Nanobody substitutions against (+)-neomenthol dehydrogenase

A loop methionine, its oily side chain next door to a glutamate, marks this site on (+)-neomenthol dehydrogenase from fabids. The structures and binding changes described here are all computed, and none has been confirmed by measurement.

The target, possibly a single domain of the enzyme: MHRWGSKETVVVVTGGNRGIGFEICRQLAGHGVTVVLTSRDESVGVESAKVLQEGGLMEVACHQLDILDPSSINQFADWLKENYGGLDILVSF

The starting nanobody: DVQLVESGGGLVQPGGSLRLSCAASESISSFARMAWYRQGPGEQRELVAVIQDNGYTNYADSVKGRFTISRDNAKNMVYLLMSNLRPEDTAVYYCNRRRGGPWGQGTQVTVSS

A model of the two together, with the target as the first chain:
């Protein structure tokens, strides 16, 4: 019996659409952690998350996030609270 | 908060089918995902199936090919169609929008000859 996520863990990854951020998303989700993949460009994030979801990773979501845009941050925080109750870990690059 | 009520469980023979329903007290169209969990006797609650708002579905390996999750936003319903049921599928089944709850009463599925 695998016990990853015995406390349901939500990790938010900034810049998760490419490079190190994307690989972190893949590895965390592969261990049963819920991953919210974020990117400044929504369409790029959706496509990146789709790759992981099609790879069979159960709990990968995506959302637009620009850490330099207060409106983007507020919208993301509201969405995160509504759908996940917040986050446990933030991975920022 | 959203109330979620599970139904459709019952006693079924191995190889049988059941459709579980999850009724929501408010619109589910804005929910990022909906999921089914199950908890067998003496076991931890485990994630069984997920449907995301973009329509992607994923399943635990133990149920792949046998279970299908779906959602009907117009009726505020989420379903779990279970086929080719096995004794190890015996559990209380719960639907959930957030990973940490709140949890409903669940619906009991018992697979027994």
């Amino acid at each position: 019996m695998h016990r990853w996520g015995s406390k349901e863990t939500v990790v938010v990854v900034t810049g998760g659409n490419r490079g190190i951020g994307f690989e972190i998303c893949r590895q965390l989700a592969g261990h049963g952690v819920t991953v919210v993949l974020t990117s400044r460009d929504e369409s790029v994030g959706v496509e990146s998350a789709k790759v992981l979801q099609e790879g069979g990773l159960m709990e990968v979501a995506c959302h637009q996030l620009d850490i330099l845009d207060p409106s983007s941050i507020n919208q993301f925080a509201d969405w995160l609270k509504e759908n996940y109750g917040g986050l446990d870990i933030l991975v920022s690059f | 908060d959203v109330q979620l009520v599970e139904s459709g469980g019952g006693l079924v023979q191995p190889g049988g089918s059941l459709r579980l329903s999850c009724a929501a007290s408010e619109s589910i169209s804005s929910f990022a995902r909906m999921a089914w969990y199950r908890q067998g006797p003496g076991e931890q609650r485990e994630l069984v199936a997920v449907i995301q708002d973009n329509g992607y579905t994923n399943y635990a390996d133990s149920v792949k090919g046998r279970f299908t999750i779906s959602r009907d936003n117009a009726k505020n319903m989420v379903y779990l169609l279970m086929s080719n049921l096995r004794p190890e599928d015996t559990a209380v089944y719960y639907c959930n929008r957030r990973r940490g709850g709140p949890w409903g009463q669940g619906t009991q599925v018992t697979v027994s000859s």

Numbering is sequential along each chain, not by an antibody scheme. In the starting model, the binder's CDR2 lies along the target's K50 to E54 helical stretch and the loop carrying that methionine, M58. CDR1 reaches target E59, W79 and N83, while CDR3 spans target E82 and E8. Each trial is built on and compared with the template, the best design so far.

Trial 1. Engagement of the target by the Y56K, R99N variant is predicted to wane. In the template, binder Y56 rests against target K50, Q53 and E54 and hydrogen-bonds to E54, while binder R99 lies along target E8 to V10. The variant cannot be placed reliably, so either loss could be responsible. The template stays.

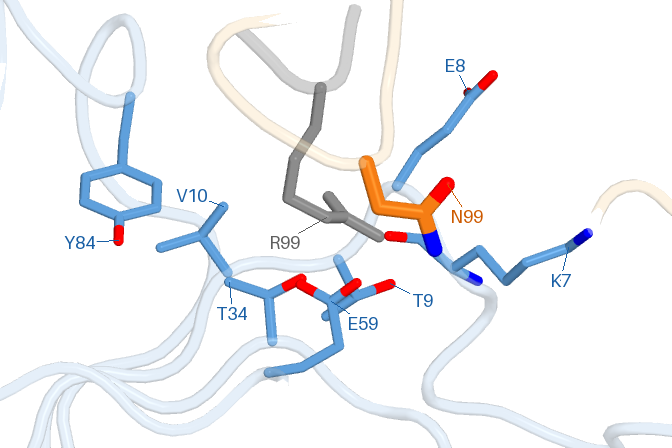
R99N near target E8, T9 and V10, with the old side chain gray, the new one orange and target residues blue. These views use one predicted model apiece and draw its polar contacts as dashes; the text goes by what most predictions agree on, which may be fewer bonds.

Trial 2. Following F31L and G100D, the binder is expected to hold the target less tightly. Binder F31 only grazes target N83, whereas the backbone of binder G100 hydrogen-bonds to target E8. An aspartate there might repel the glutamate, but no dependable structure emerges to show it. Neither substitution is kept.

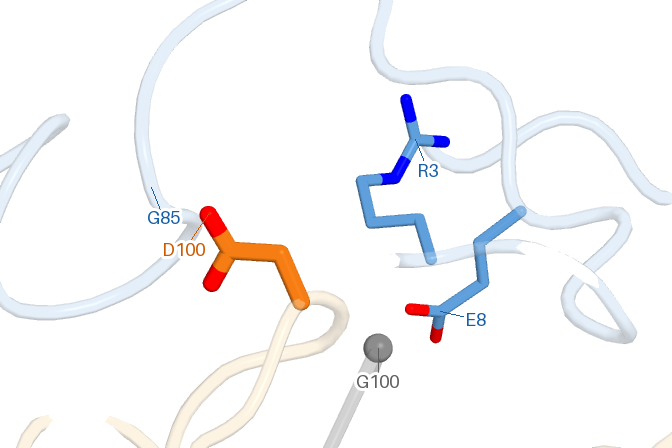
G100D with target R3, E8 and G85.

Trial 3. Due to R33P and R98N, the modeled interaction is undermined. Both binder arginines form salt bridges in the template, R33 in CDR1 with target E59 and R98 in CDR3 with target E82. Neutral replacements presumably suit this acidic surface less well, although the variant's position is uncertain. The pair is dropped.

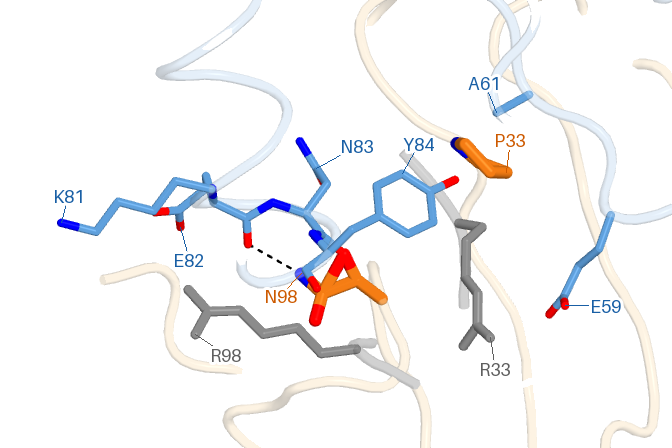
R98N and R33P with target E59, E82 and N83.

Trial 4. When N58D and Y59M are modeled, the complex is destabilized. In CDR2, binder N58 hydrogen-bonds to the backbone of target L57, while binder Y59 just brushes target M58. Aspartate lacks the amide's hydrogen-bond donor, a plausible cost, but there is no trustworthy model of the new contacts. The starting design remains the template.

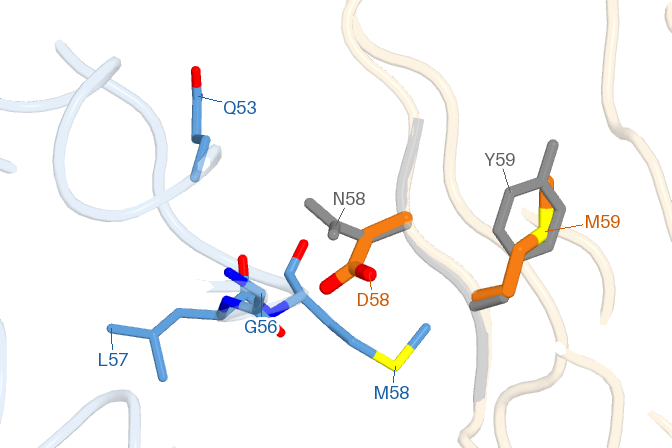
N58D and Y59M, laid onto the earlier design's pose, beside target Q53, G56, L57 and M58.

Trial 5. Engagement by the Q52F, Y56I variant is predicted to intensify. Binder position 52 gives up a hydrogen bond to the backbone of target V60 and instead lays a ring against target Q53 and M58. Binder I56 still covers target K50, Q53 and E54, without tyrosine's hydrogen bond. Nonpolar burial by CDR2 may outweigh the lost bonds, though the CDR3 contacts also shift. Both substitutions enter the template.

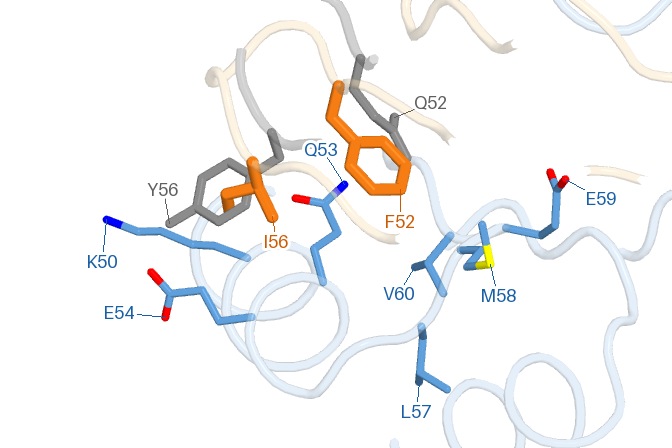
Q52F and Y56I with target K50, Q53, E54, M58 and V60.

Trial 6. Following F52T and N58F, predicted binding is looser. Binder T52 hardly reaches target Q53 and leaves target M58. Binder F58 does lean on that methionine, but forfeits asparagine's hydrogen bonds to the target backbone at Q53 and L57. The salt bridge from binder R97 to target E82 also goes. Relocating the ring seems a poor trade, and the template stands.

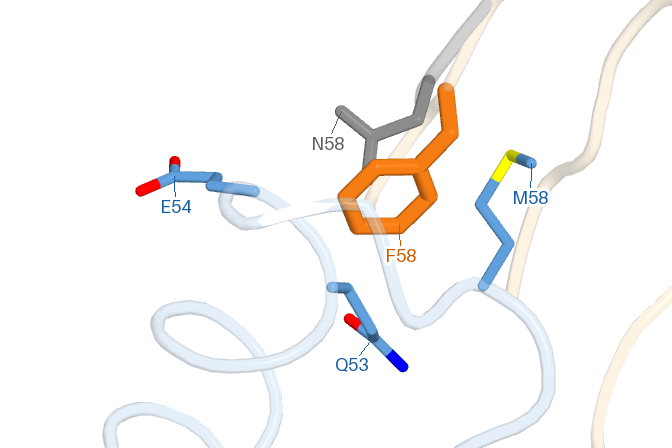
N58F with target Q53, E54 and M58, the old binder laid onto the new pose.

Trial 7. With R98N and G100L, the computed interaction is essentially undisturbed. Binder R98 hydrogen-bonds to the target backbone at K81 and E82, and the shorter asparagine finds that of N83 instead. Binder L100 settles against target E8 and Y84, while binder R99 loses its bond to target G32. Gains and losses in CDR3 may cancel, and the pair is not adopted.

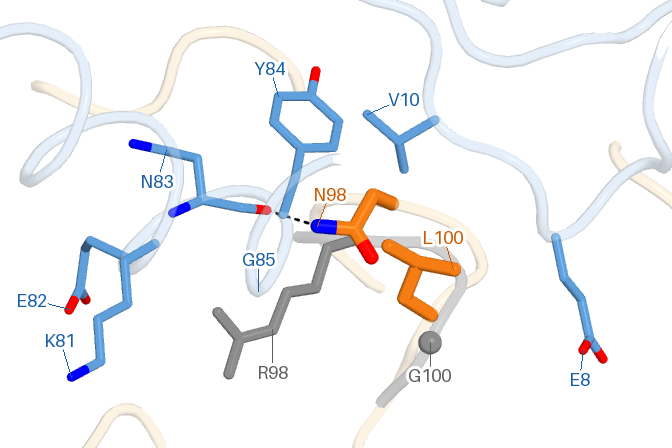
R98N and G100L with target E8, K81, E82, N83 and Y84.

Trial 8. When F31V and A32P are modeled, the complex is greatly stabilized. Binder position 31 skims target N83 before and after. Binder P32 cannot donate alanine's backbone hydrogen bond to N83, but nestles against both that residue and target W79. Binder R33 gains a hydrogen bond to the backbone of target M58, and binder G100 regains its bond to target E8. Proline sits well against aromatic rings and may stiffen CDR1, though its contribution cannot be separated from valine's. Both are carried forward.

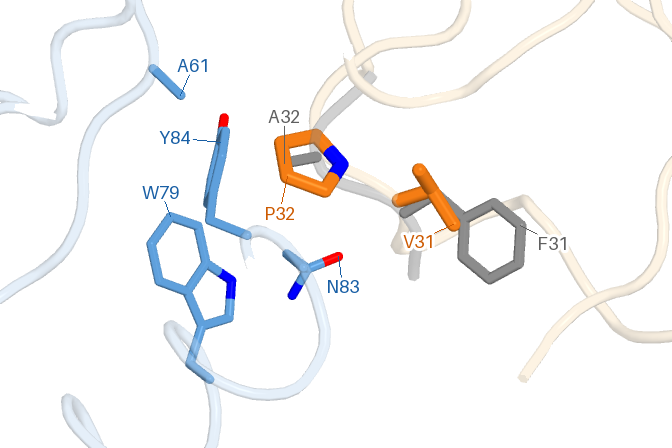
A32P and F31V with target A61, W79, N83 and Y84.

Trial 9. Engagement by the F52Y, I56V variant is predicted to persist about unchanged. Binder Y52 keeps the ring against target Q53 and M58 and adds hydrogen bonding to the target backbone from L57 to V60. Binder V56 covers target Q53 and E54 as isoleucine does. The new bonds may merely repay the cost of stripping water from the hydroxyl. The template is retained.

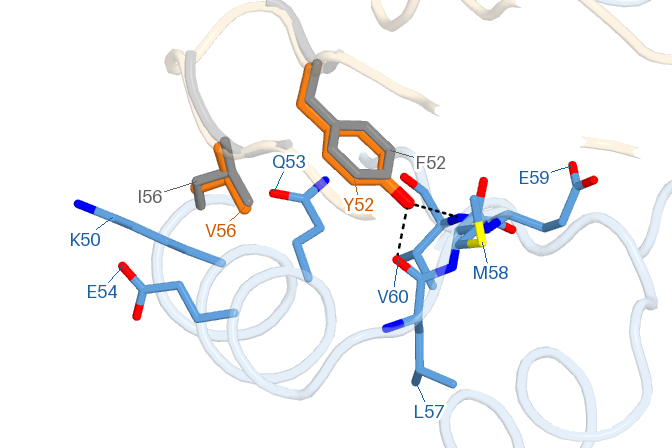
F52Y and I56V with target Q53, E54 and L57 to V60.

Trial 10. Following I56H and N58H, the binder is expected to bind far less tightly. Both histidines contact target Q53 and E54, but binder position 58 loses its bond to the backbone of target L57. Elsewhere, binder G100 loses its bond to target E8, and binder E26 approaches the like-charged target E82. The rings may be nudging the whole binder out of register. Neither is kept.

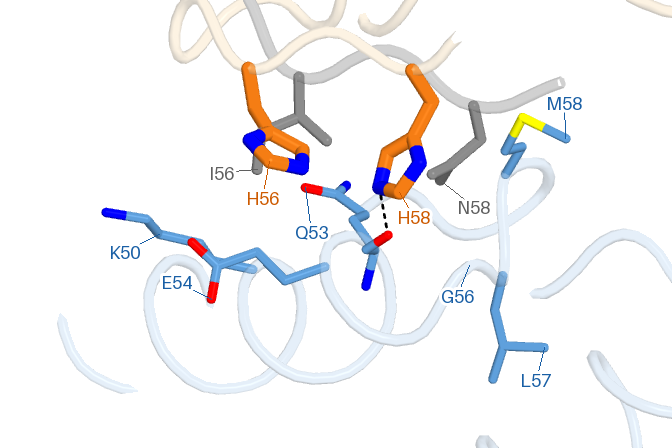
N58H and I56H with target Q53, E54, L57 and M58.

Trial 11. Due to F52G and N54H, the predicted interaction is undermined. Binder G52 has almost no contact with target M58, and binder H54 exchanges asparagine's hydrogen bond to target Q53 for contact with target V46 and K50. Binder R33 and L47 also lose contacts with the methionine, suggesting that the fit around it loosens. The template stays.

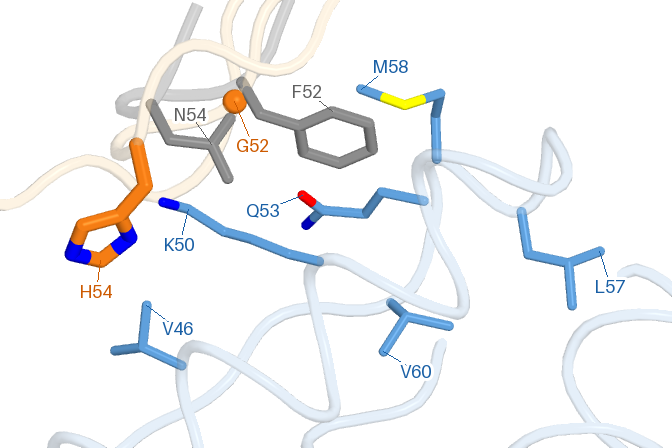
F52G and N54H with target V46, K50, Q53 and M58.

Trial 12. When I56S and R99M are modeled, the complex is strongly destabilized. Serine at binder 56 scarcely reaches target Q53 and E54. Binder M99 gives up arginine's close contact with target E8 and its bond to the backbone of target G32, leaving only glancing contacts. Thinning the CDR2 and CDR3 contacts together may explain the size of the loss. Both are discarded.

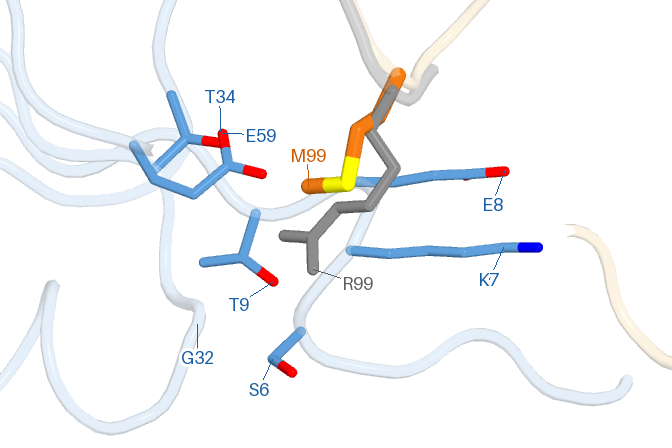
R99M with target S6, E8, G32, T34 and E59.

Trial 13. Engagement by the V31P, R98I variant wanes in the prediction. Binder position 31 remains peripheral to target N83. Binder I98 still touches target Y84, but its side chain cannot hydrogen-bond to that backbone as arginine does. The bonds that binder R33 and G100 gained in trial 8 disappear too, perhaps because the loops shift. The template is unchanged.

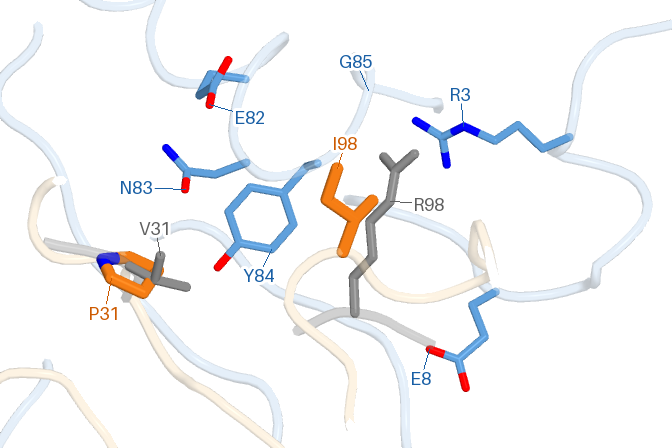
R98I and V31P with target E8, N83 and Y84.

Trial 14. Following F52Q and R99E, computed binding is much weaker. Glutamine at binder 52 keeps contact with target Q53 but not M58. Binder E99 abandons target E8 and G32 for a salt bridge with target R3. That new pairing apparently cannot offset uncovering the methionine and reversing a charge beside E8. Neither substitution survives.

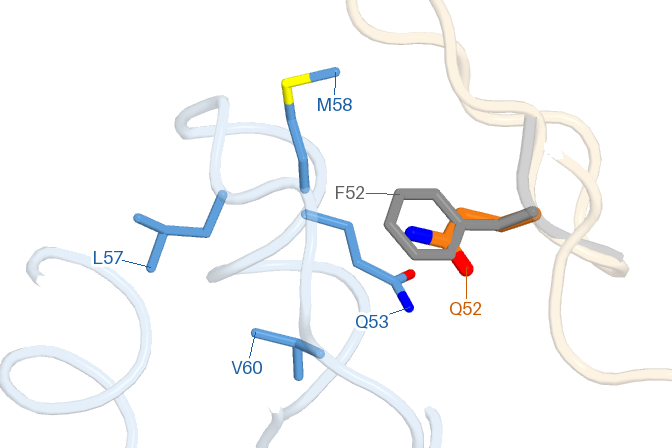
F52Q with target Q53, L57, M58 and V60.

Trial 15. Due to I56M and G100A, the modeled interaction is undermined. Binder M56 meets target Q53 and E54 just as isoleucine does, while binder A100 touches target E8 without glycine's backbone hydrogen bond. The contacts explain little here, though a flexible methionine may cost more to hold still. The template stands.

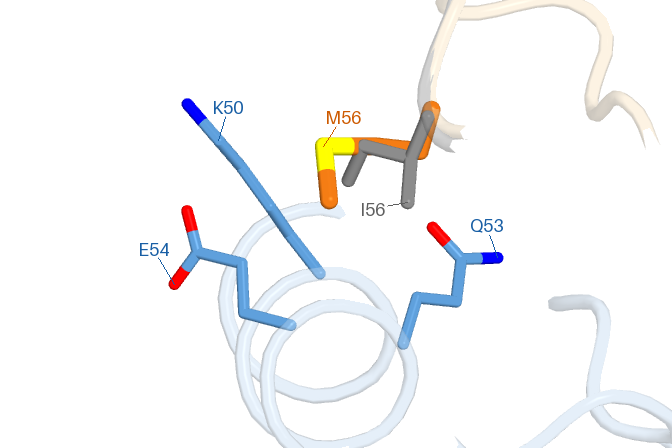
I56M with target K50, Q53 and E54.

Trial 16. When N58I and R98Q are modeled, the complex is severely destabilized. Binder I58 lies against target G56 and M58, and binder Q98 against target Y84. Gone, however, are the hydrogen bonds to the target backbone at Q53, L57 and Y84, along with that from binder G100 to target E8. Contact alone seems not to replace these polar anchors, and the pair is dropped.

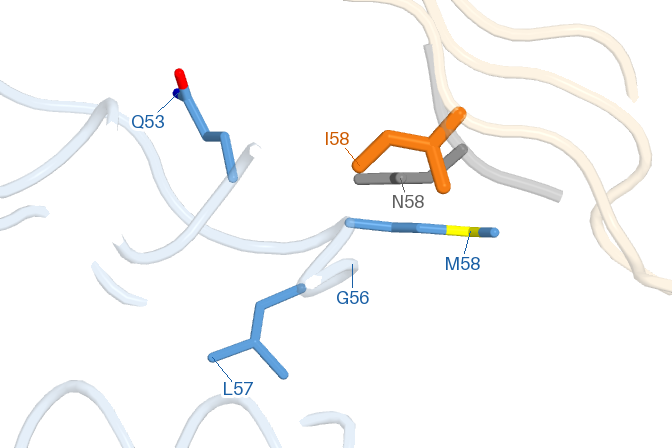
N58I with target Q53, G56, L57 and M58.

Trial 17. Engagement by the Y59F, G100A variant is predicted to stay much the same. Either ring at binder 59 only brushes target M58, and binder A100 trades the bond to target E8 for a faint contact. That bond therefore looks dispensable, which points toward I56M as the likelier cost in trial 15. The template is kept.

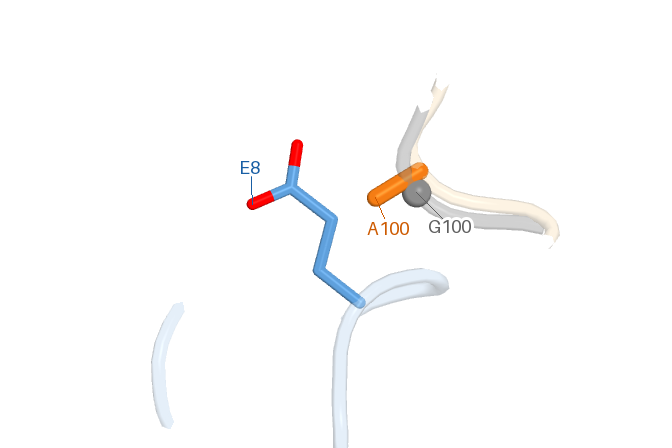
G100A with target E8.

Trial 18. Following R33N and F52V, the binder is expected to hold the target far less tightly. In the template, binder R33 pairs with target E59 and bonds to the backbone of target M58, the residue that binder F52 covers. Shortening both probably weakens the grip on this loop, although no reliable arrangement is found for the variant. Neither is adopted.

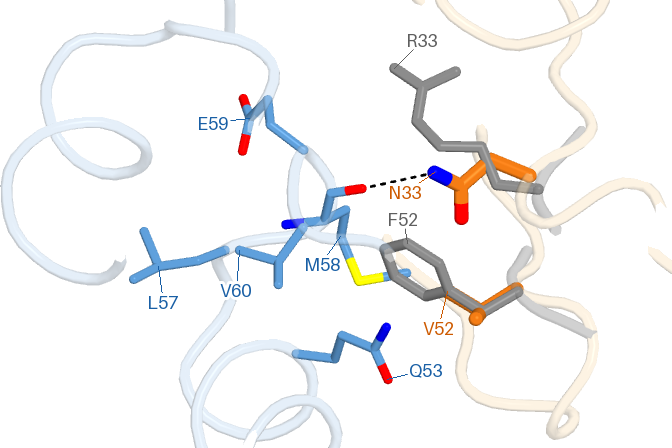
F52V and R33N with target Q53, M58 and E59.

The best design is the template from trial 8, carrying F31V, A32P, Q52F and Y56I. It is predicted to bind far better than the start, with moderate confidence in the modeled interface.

Its sequence: DVQLVESGGGLVQPGGSLRLSCAASESISSVPRMAWYRQGPGEQRELVAVIFDNGITNYADSVKGRFTISRDNAKNMVYLLMSNLRPEDTAVYYCNRRRGGPWGQGTQVTVSS

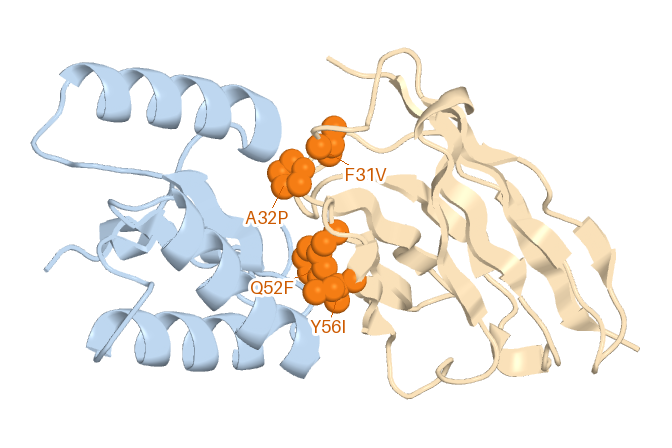
The whole final complex, target pale blue and binder pale orange, with side chains that differ from the start as orange spheres.

Because every trial pairs substitutions, the preferences of individual positions are inferences. In CDR2, the predictions favor an aromatic ring at binder 52 against target Q53 and M58, with binder L47 and V50 also around the methionine. They favor isoleucine or valine at binder 56 against the target helix, and asparagine at binder 58 to bond with the target backbone, while binder N54 bonds to target Q53. In CDR1 they favor V31 together with P32, the proline against target W79, and arginine at 33 facing target E59.

In CDR3, the favored design keeps R97, never varied, at target E82 and R99 beside target E8. Binder 98 appears to want a side chain that bonds to the target backbone, whereas binder 100, like 59 in CDR2, tolerates some neutral replacements. The predictions disfavor acidic residues near target E8, removing the ring at binder 52 or the arginine at 33, and trading the hydrogen bonds of binder 58 for bulk.